The target is a DUF6888 domain-containing protein from Cyanophyceae.

Target sequence: MRLKSVSVVKIKTGMPTTEQLQSLYRVSYQLTYTMLQPIHLICIDNRTKNLYILAGYEEELEFQIKPNGEVI

Starting antibody Fv, with its heavy chain (HC) and light chain (LC) each numbered sequentially: VH: EVQLVESGGGLVQPGGSLRLSCAASGFDFDYNRMHWVRQAPGKGLEWVASISGYTGITSYADSVKGRFTISADTSKNTAYLQMNSLRAEDTAVYYCARSYNISDGGDILTQLVLPYWGQGTLVTVSS VL: DIQMTQSPSSLSASVGDRVTITCRASQSINGLLAWYQQKPGKAPKLLIYSASNLESGVPSRFSGSRSGTDFTLTISSLQPEDFATYYCQQNFRAPLTFGQGTKVEIK

A model of the two together, with the target as the first chain:
Amino acid sequence: MRLKSVSVVKIKTGMPTTEQLQSLYRVSYQLTYTMLQPIHLICIDNRTKNLYILAGYEEELEFQIKPNGEVI
Amino acid sequence: EVQLVESGGGLVQPGGSLRLSCAASGFDFDYNRMHWVRQAPGKGLEWVASISGYTGITSYADSVKGRFTISADTSKNTAYLQMNSLRAEDTAVYYCARSYNISDGGDILTQLVLPYWGQGTLVTVSS
Amino acid sequence: DIQMTQSPSSLSASVGDRVTITCRASQSINGLLAWYQQKPGKAPKLLIYSASNLESGVPSRFSGSRSGTDFTLTISSLQPEDFATYYCQQNFRAPLTFGQGTKVEIK
Repeated sequence: MRLKSVSVVKIKTGMPTTEQLQSLYRVSYQLTYTMLQPIHLICIDNRTKNLYILAGYEEELEFQIKPNGEVI
Repeated sequence: EVQLVESGGGLVQPGGSLRLSCAASGFDFDYNRMHWVRQAPGKGLEWVASISGYTGITSYADSVKGRFTISADTSKNTAYLQMNSLRAEDTAVYYCARSYNISDGGDILTQLVLPYWGQGTLVTVSS
Repeated sequence: DIQMTQSPSSLSASVGDRVTITCRASQSINGLLAWYQQKPGKAPKLLIYSASNLESGVPSRFSGSRSGTDFTLTISSLQPEDFATYYCQQNFRAPLTFGQGTKVEIK
């Protein structure tokens, strides 16, 4: 997947919430230990402030984590 | 209330093309992964392709790579399967399916389980 | 790819019989296996996920179990509506793969 050109205004940066980090650990543990799947990307979607996780040998596993820690 | 309705099947000659549609309702396409699974007459199930409603990332079975393209139009809540260079062995009922997501009561370990299926559409490839 | 080998290919049974269908994965899939029932002219219906978890609305006479890479679907007392074809499917990684199916027929 290639990122498109984006103009970025440096007003503020998104930081993961504590709840997002706790869920990220749980999801990453399940992906790497339980499913033995690679994690390719962890990033913040600046539109939603959700954490996005891309995983799986064929990029078939996707997760988002809302600022309140809810995994979707 | 989740519903999936396939359409676009029919008779086509070898080497021809056909486009299948899967109209979805009862859920937000943007948070779900859609799949195509096919079943040749009298045979078992074969997974064909998937697409993310969020990112558009696709995955394909080796048997269809380079010939089939899965796509989605989230504004219409519809997934598509463009089938090119069709062969006799592509003859099958084509089902669209949706995997679990966490809002359905699933978890991370059920992401590739298929609880929702359409009724299927028949594709026949013959001279 | 992960191959799923299902047996038997078909079986004949009477109402009330205990039926057992097996599925073997070609490598470890950490219990990430689903069972589906399919009747003629219908889409598959999910019965069991994660080897032993019963999907909502599925009768309790269906159960699943695991021993290593060997998985078993059991119908404790076969009912008339259970005559169908059953498929296992690994959901450990893509490509998703199914067993060849087991047809359960009336004796």

All structures and binding changes described here are computational predictions, not experimental observations.

What does HC R33E+Y54N do to the starting design, our first parent? The predicted effect is negative. In the parent, HC R33 in CDR-H1 forms a salt bridge with target E62 and hydrogen bonds to the backbone of target E59 and E60, while HC Y54 in CDR-H2 hydrogen bonds to target D45. The variant cannot be placed reliably, but a glutamate facing this acidic stretch would plausibly be repelled.

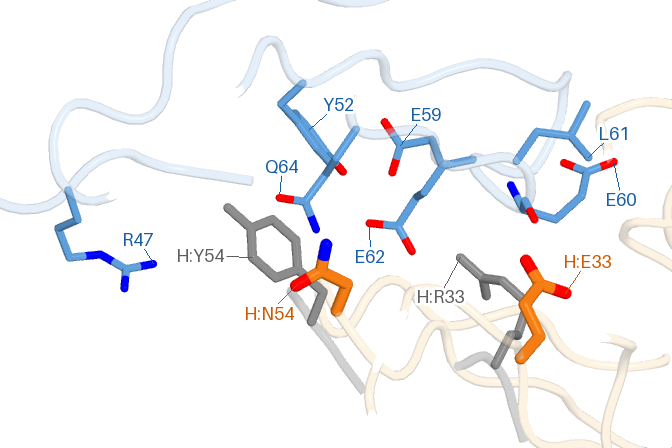
HC R33E+Y54N overlaid on the parent's pose near target Y52, E60 and E62, with old side chains gray, new ones orange and target residues blue. Dashes in these pictures mark polar contacts in a single prediction; the description keeps to bonds found in a majority of the models.

How does HC Y54K+I57Y+I108N+L112Y compare? Predicted binding is about the same, so the parent stays. The pose shifts, with HC K54 forming a salt bridge to target D45, HC Y57 hydrogen bonding to target E58, and HC D28 and D30 pairing with target R47. In CDR-H3, however, HC N108 and Y112 only graze the target. New polar contacts may offset the lost hydrophobic packing.

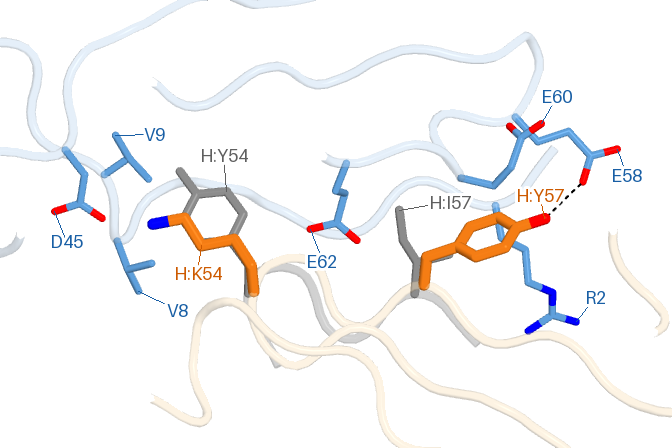
HC Y54K+I57Y near target D45, E58 and E60, with the parent overlaid on the new pose.

What happens with HC S52N in CDR-H2? This variant is expected to be a weaker binder. The serine hydrogen bonds to target E62, and a larger side chain may not fit there, although the new pose is too uncertain to confirm that.

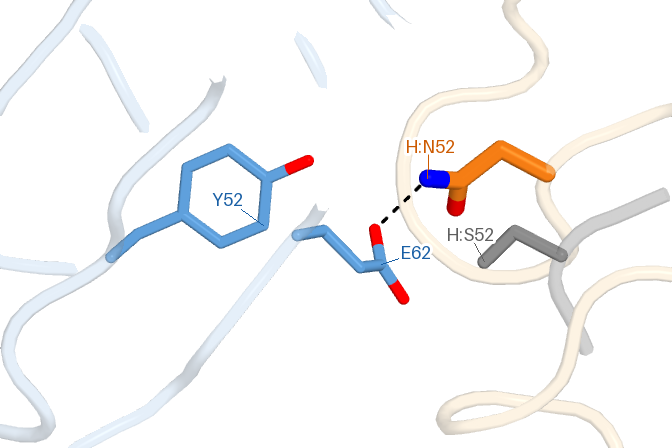
HC S52N beside target Y52 and E62.

What about LC N30V in CDR-L1? The predicted effect is strongly positive, and the variant becomes the parent. Asparagine's hydrogen bond to the backbone of target T34 gives way to valine packing against target M35 and L36, suggesting that this patch suits a nonpolar partner. LC R93 also gains a salt bridge with target E58.

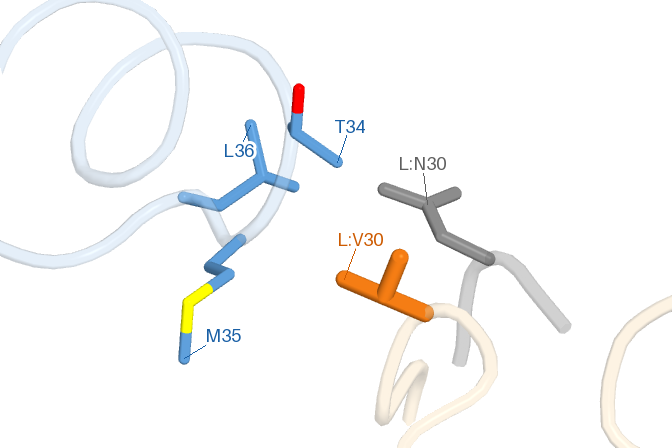
LC N30V beside target T34, M35 and L36.

How does HC S52R+I102L fare? A weaker binder is expected. HC R52 reaches the backbone of target E59 but gives up serine's hydrogen bond to target E62, and HC R33 loses its salt bridge to that glutamate. In CDR-H3, HC L102 still touches target V71 but no longer F63. Disruption around target E62 is a likely cause, though the trial does not separate the mutations.

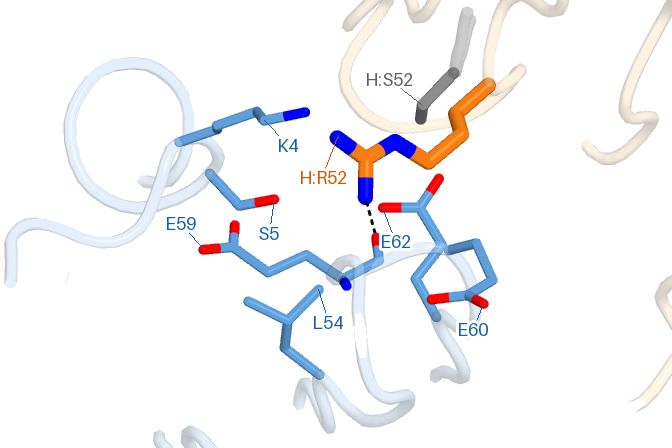
HC S52R near target E59, E60 and E62.

What follows from HC T55S in CDR-H2? The predicted effect is positive, and the mutation is kept. Serine retains the hydrogen bond to target E62 but lacks threonine's methyl group and its packing against target Y52. Contacts with target F63 and Q64 are lost elsewhere, so the contacts do not explain the gain.

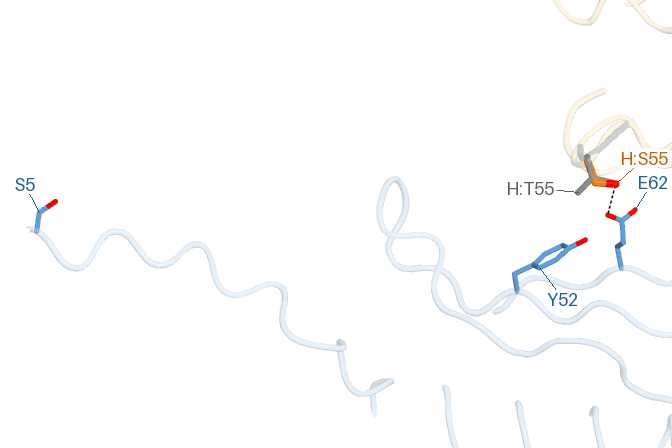
HC T55S with target S5, Y52 and E62.

What does HC I57R+L109S bring? It is expected to be a stronger binder and becomes the parent. HC R57 still lies against target L54 and turns a packing contact with target E59 into a salt bridge, while HC S109 in CDR-H3 stays in touch with target M35. Arginine's long, positively charged side chain seems suited to this mixed surface, but either mutation could contribute.

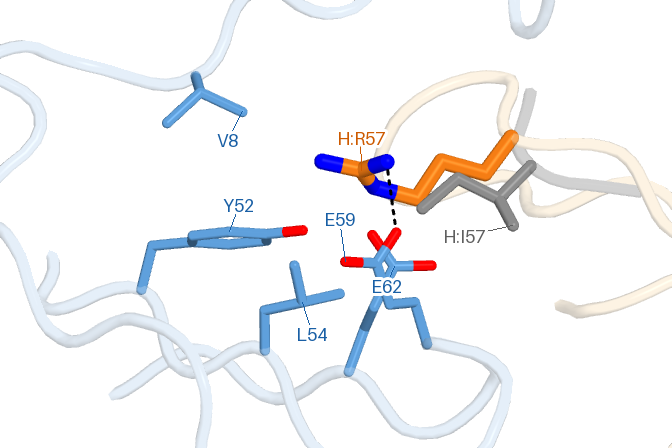
HC I57R near target L54 and E59.

Does HC N101Q in CDR-H3 change anything? The predicted effect is neutral, and the parent is retained. Neither amide makes a lasting contact with the target in this pose, which may be why the extra length matters little.

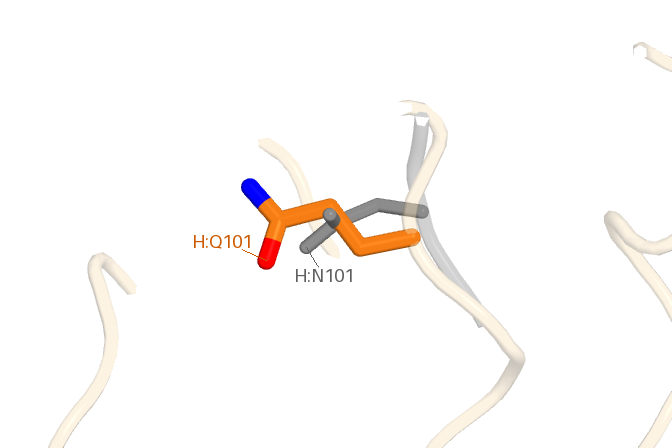
HC N101Q, with no target residue near enough to draw.

What is the effect of HC I108P? Binding is expected to stay about level, so isoleucine remains. It lies against target V27, Q30, L31, M35 and F63, of which proline keeps only Q30 and F63. A stiffer loop, or the contact HC Q111 gains with target L61, may compensate.

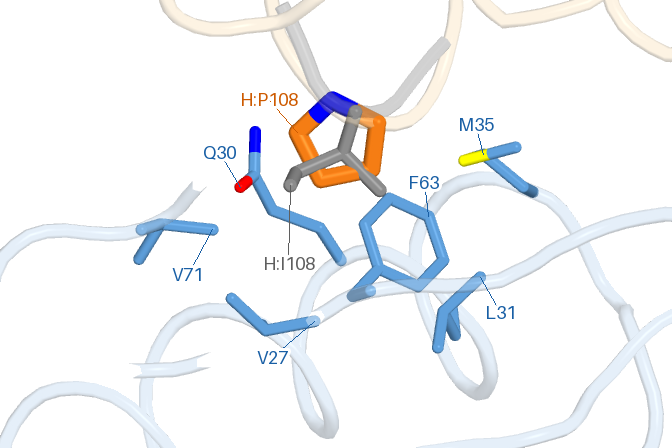
HC I108P among target V27, Q30, L31, M35 and F63.

How does HC I102T+Q111A in CDR-H3 turn out? The predicted effect is positive, and both mutations carry forward. HC T102 keeps the packing against target V71 and adds a hydrogen bond to its backbone, something isoleucine's side chain cannot do. HC A111 still touches target F63, and LC A94 gains packing against target E60. The added bond, the reduced bulk or both may help.

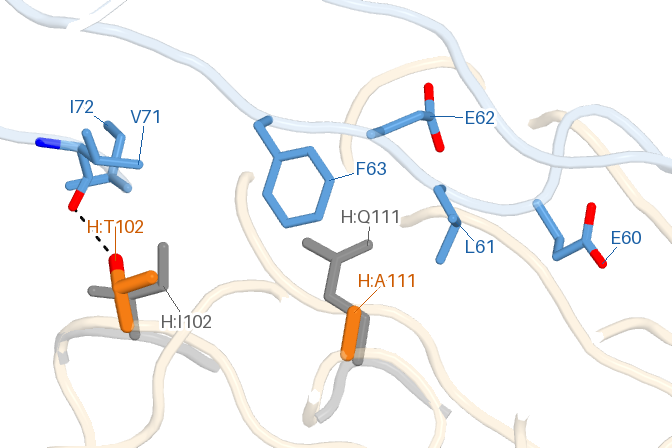
HC I102T+Q111A near target E60, F63 and V71.

What does HC I108P do in this parent? Again, little change in binding is predicted, and the mutation is not adopted. Proline contacts target V27, Q30 and F63 but not L31 or M35, and LC A94 loses its packing against target E60. Isoleucine's wider reach appears dispensable.

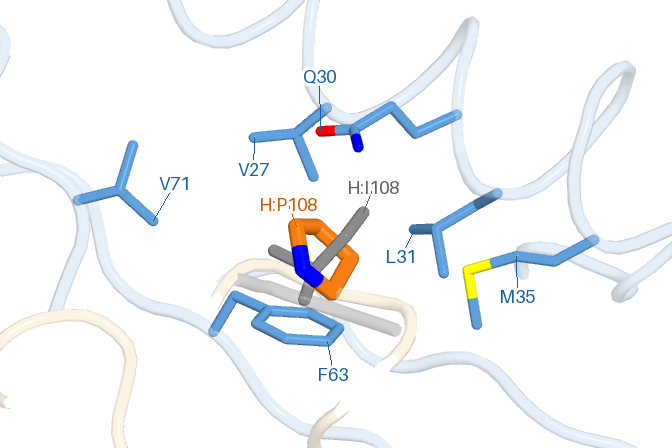
HC I108P near target V27, Q30 and F63.

What comes of HC S109L+A111Q, which restores two starting residues? The result is expected to be a weaker binder. Both larger side chains touch more of the target, with HC L109 adding target T34 and HC Q111 adding target L61. Contacts alone therefore do not account for the loss; the loop may prefer a small residue at one or both positions.

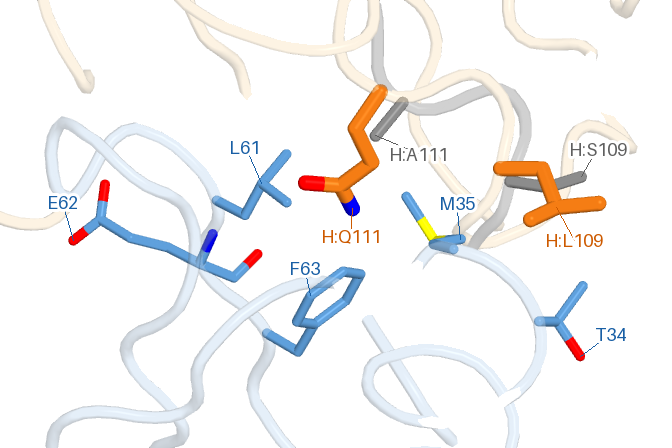
HC S109L+A111Q near target T34, M35, L61 and F63.

How does HC Y31P+G105T+D107Q+I108P perform? A stronger binder is expected, and it becomes the parent. HC Q107 hydrogen bonds to target Q30, which the shorter aspartate hardly reaches. HC P31 in CDR-H1 keeps contact with target I72 but leaves target Q64, which now bonds to HC D30. HC S103 also meets target I72, while HC T105 makes no persistent contact. Against these gains, HC T102 loses its bond to the target backbone and HC A111 leaves target F63. HC P108 contacts target V27, Q30 and F63; since it is neutral alone, the benefit probably comes from the other mutations or the combination.

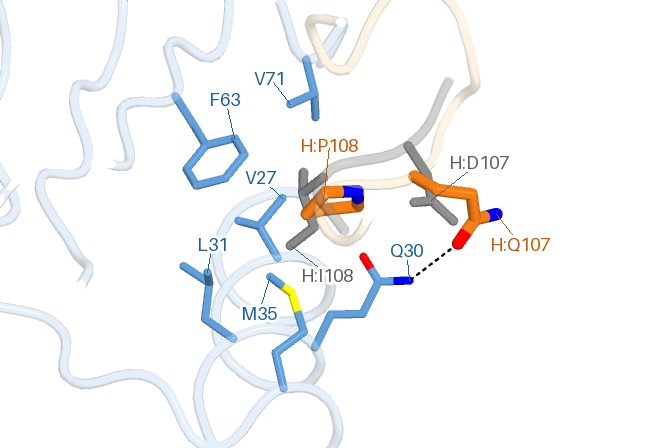
HC D107Q+I108P near target V27, Q30 and F63.

What happens with HC Q107L+L112H? The predicted effect is negative. HC L107 has no polar side chain to bond with target Q30. HC H112 hydrogen bonds to the backbone of target E60 but drops leucine's contact with target L61, and HC R33 loses its own bond to that backbone. A new backbone bond from HC G106 to target R26 apparently does not compensate.

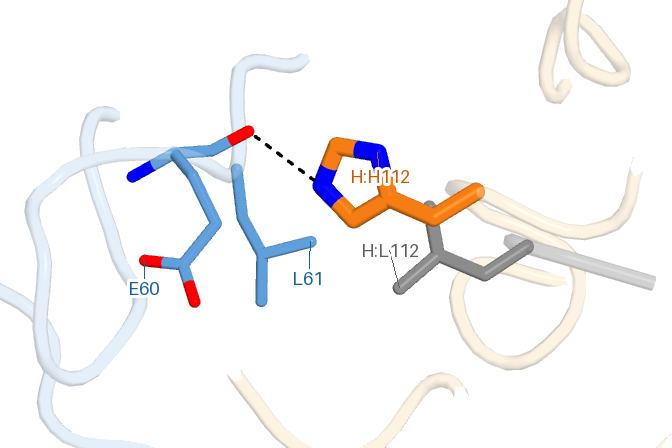
HC L112H beside target E60 and L61.

And what of HC L112H + LC R93S? This pair is also expected to give a weaker binder. LC S93 in CDR-L3 still rests against target Y57 but cannot form arginine's salt bridge with target E58. HC H112 keeps contact with target L61 this time, and again replaces HC R33 as a partner for the backbone of target E60.

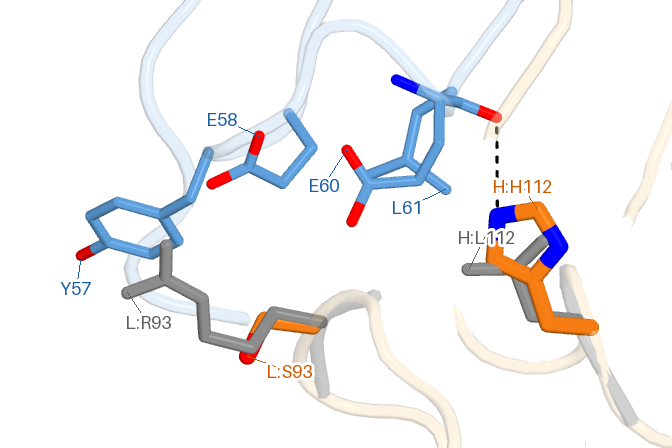
HC L112H + LC R93S with target Y57, E58, E60 and L61.

What does HC L112H do alone? Its predicted effect is negative, so the previous two trials cannot establish a cost for its partner mutations. Contact with target L61 is lost here, but the change shared by all three variants is that histidine bonds to the backbone of target E60 while HC R33 lets go. The new hydrogen bond may simply displace a more useful one.

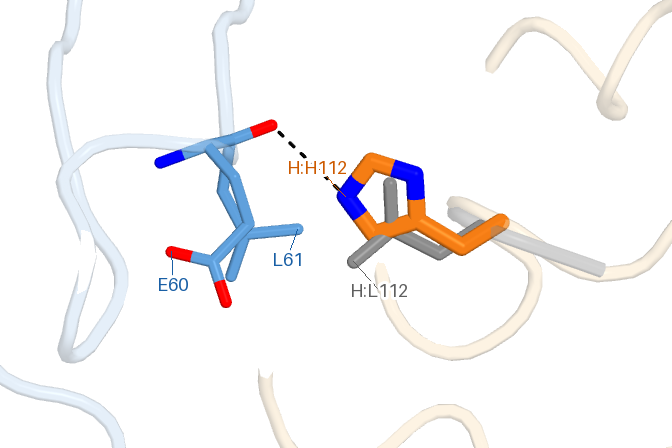
HC L112H alone, next to target E60 and L61.

How does HC R33Y compare with the parent? It is expected to be a much weaker binder. Tyrosine keeps the contacts with target E60, but offers target E62 a neutral hydrogen bond instead of a salt bridge. HC Y54 also loses its bond to target D45, and HC D30 leaves target Q64 and sits near the like-charged target E70. As with the earlier glutamate variant, losing the positive charge is a likely cause.

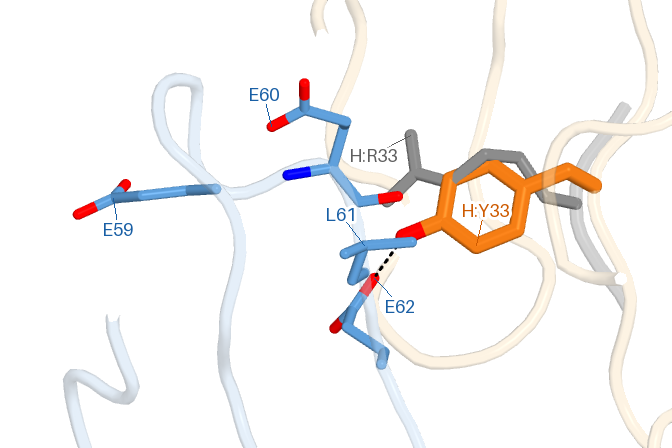
HC R33Y beside target E59, E60, L61 and E62.

What does HC S52R+R57F do? The predicted effect is strongly negative. HC R52 again forfeits serine's hydrogen bond to target E62, and HC R33 loses its hold on target E60. HC F57 lies against target K4 and S5, giving up the contact with target L54 and the salt bridge to target E59. Crowding and poorer charge pairing may both contribute.

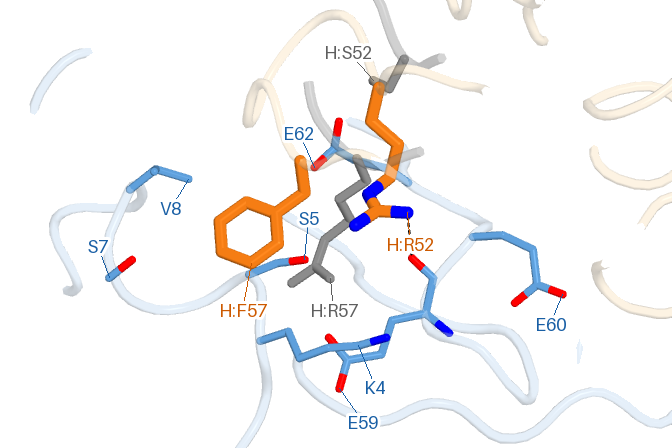
HC S52R+R57F near target K4, S5, E59 and E62.

The best design overall combines HC Y31P+T55S+I57R+I102T+G105T+D107Q+I108P+L109S+Q111A with LC N30V. It is expected to be a much stronger binder than the starting design, and its interface is modelled with confidence.

Final sequence: VH: EVQLVESGGGLVQPGGSLRLSCAASGFDFDPNRMHWVRQAPGKGLEWVASISGYSGRTSYADSVKGRFTISADTSKNTAYLQMNSLRAEDTAVYYCARSYNTSDTGQPSTALVLPYWGQGTLVTVSS VL: DIQMTQSPSSLSASVGDRVTITCRASQSIVGLLAWYQQKPGKAPKLLIYSASNLESGVPSRFSGSRSGTDFTLTISSLQPEDFATYYCQQNFRAPLTFGQGTKVEIK

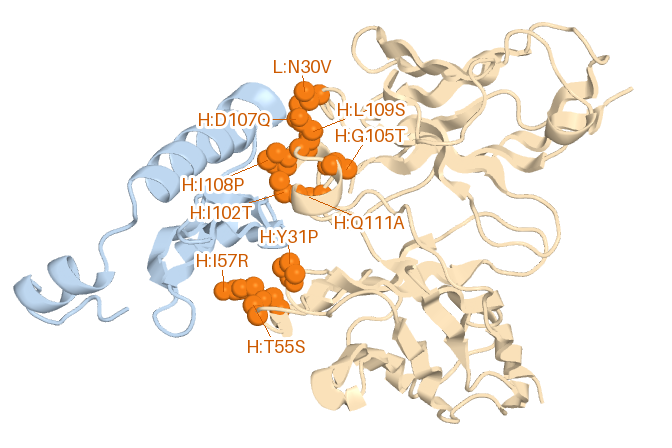
The final complex, with the target pale blue, the binder pale orange and side chains that differ from the start as orange spheres.

Against this target, the predictions favor positive charges and small hydrogen bond donors facing the acidic stretch from E58 to E62. HC R33, paired with target E62, has the clearest support. HC R57 and LC R93 pair with target E59 and E58, though neither is tested alone. Serines at HC 52 and 55 also bond to target E62, and HC Y54 reaches target D45.

On the hydrophobic surfaces, the predictions favor nonpolar side chains of modest size: valine at LC 30 beside target L36, leucine at HC 112 against target L61, and proline or isoleucine at HC 108 against target V27 and F63. Small residues at HC 109 and 111, threonine at HC 102 and glutamine at HC 107 are favored as parts of combinations.

The predictions argue against removing the charge at HC 33, enlarging HC 52 or placing histidine at HC 112. They also give no reason to add contacts for their own sake, especially where those would unsettle the bonds to target E60 and E62.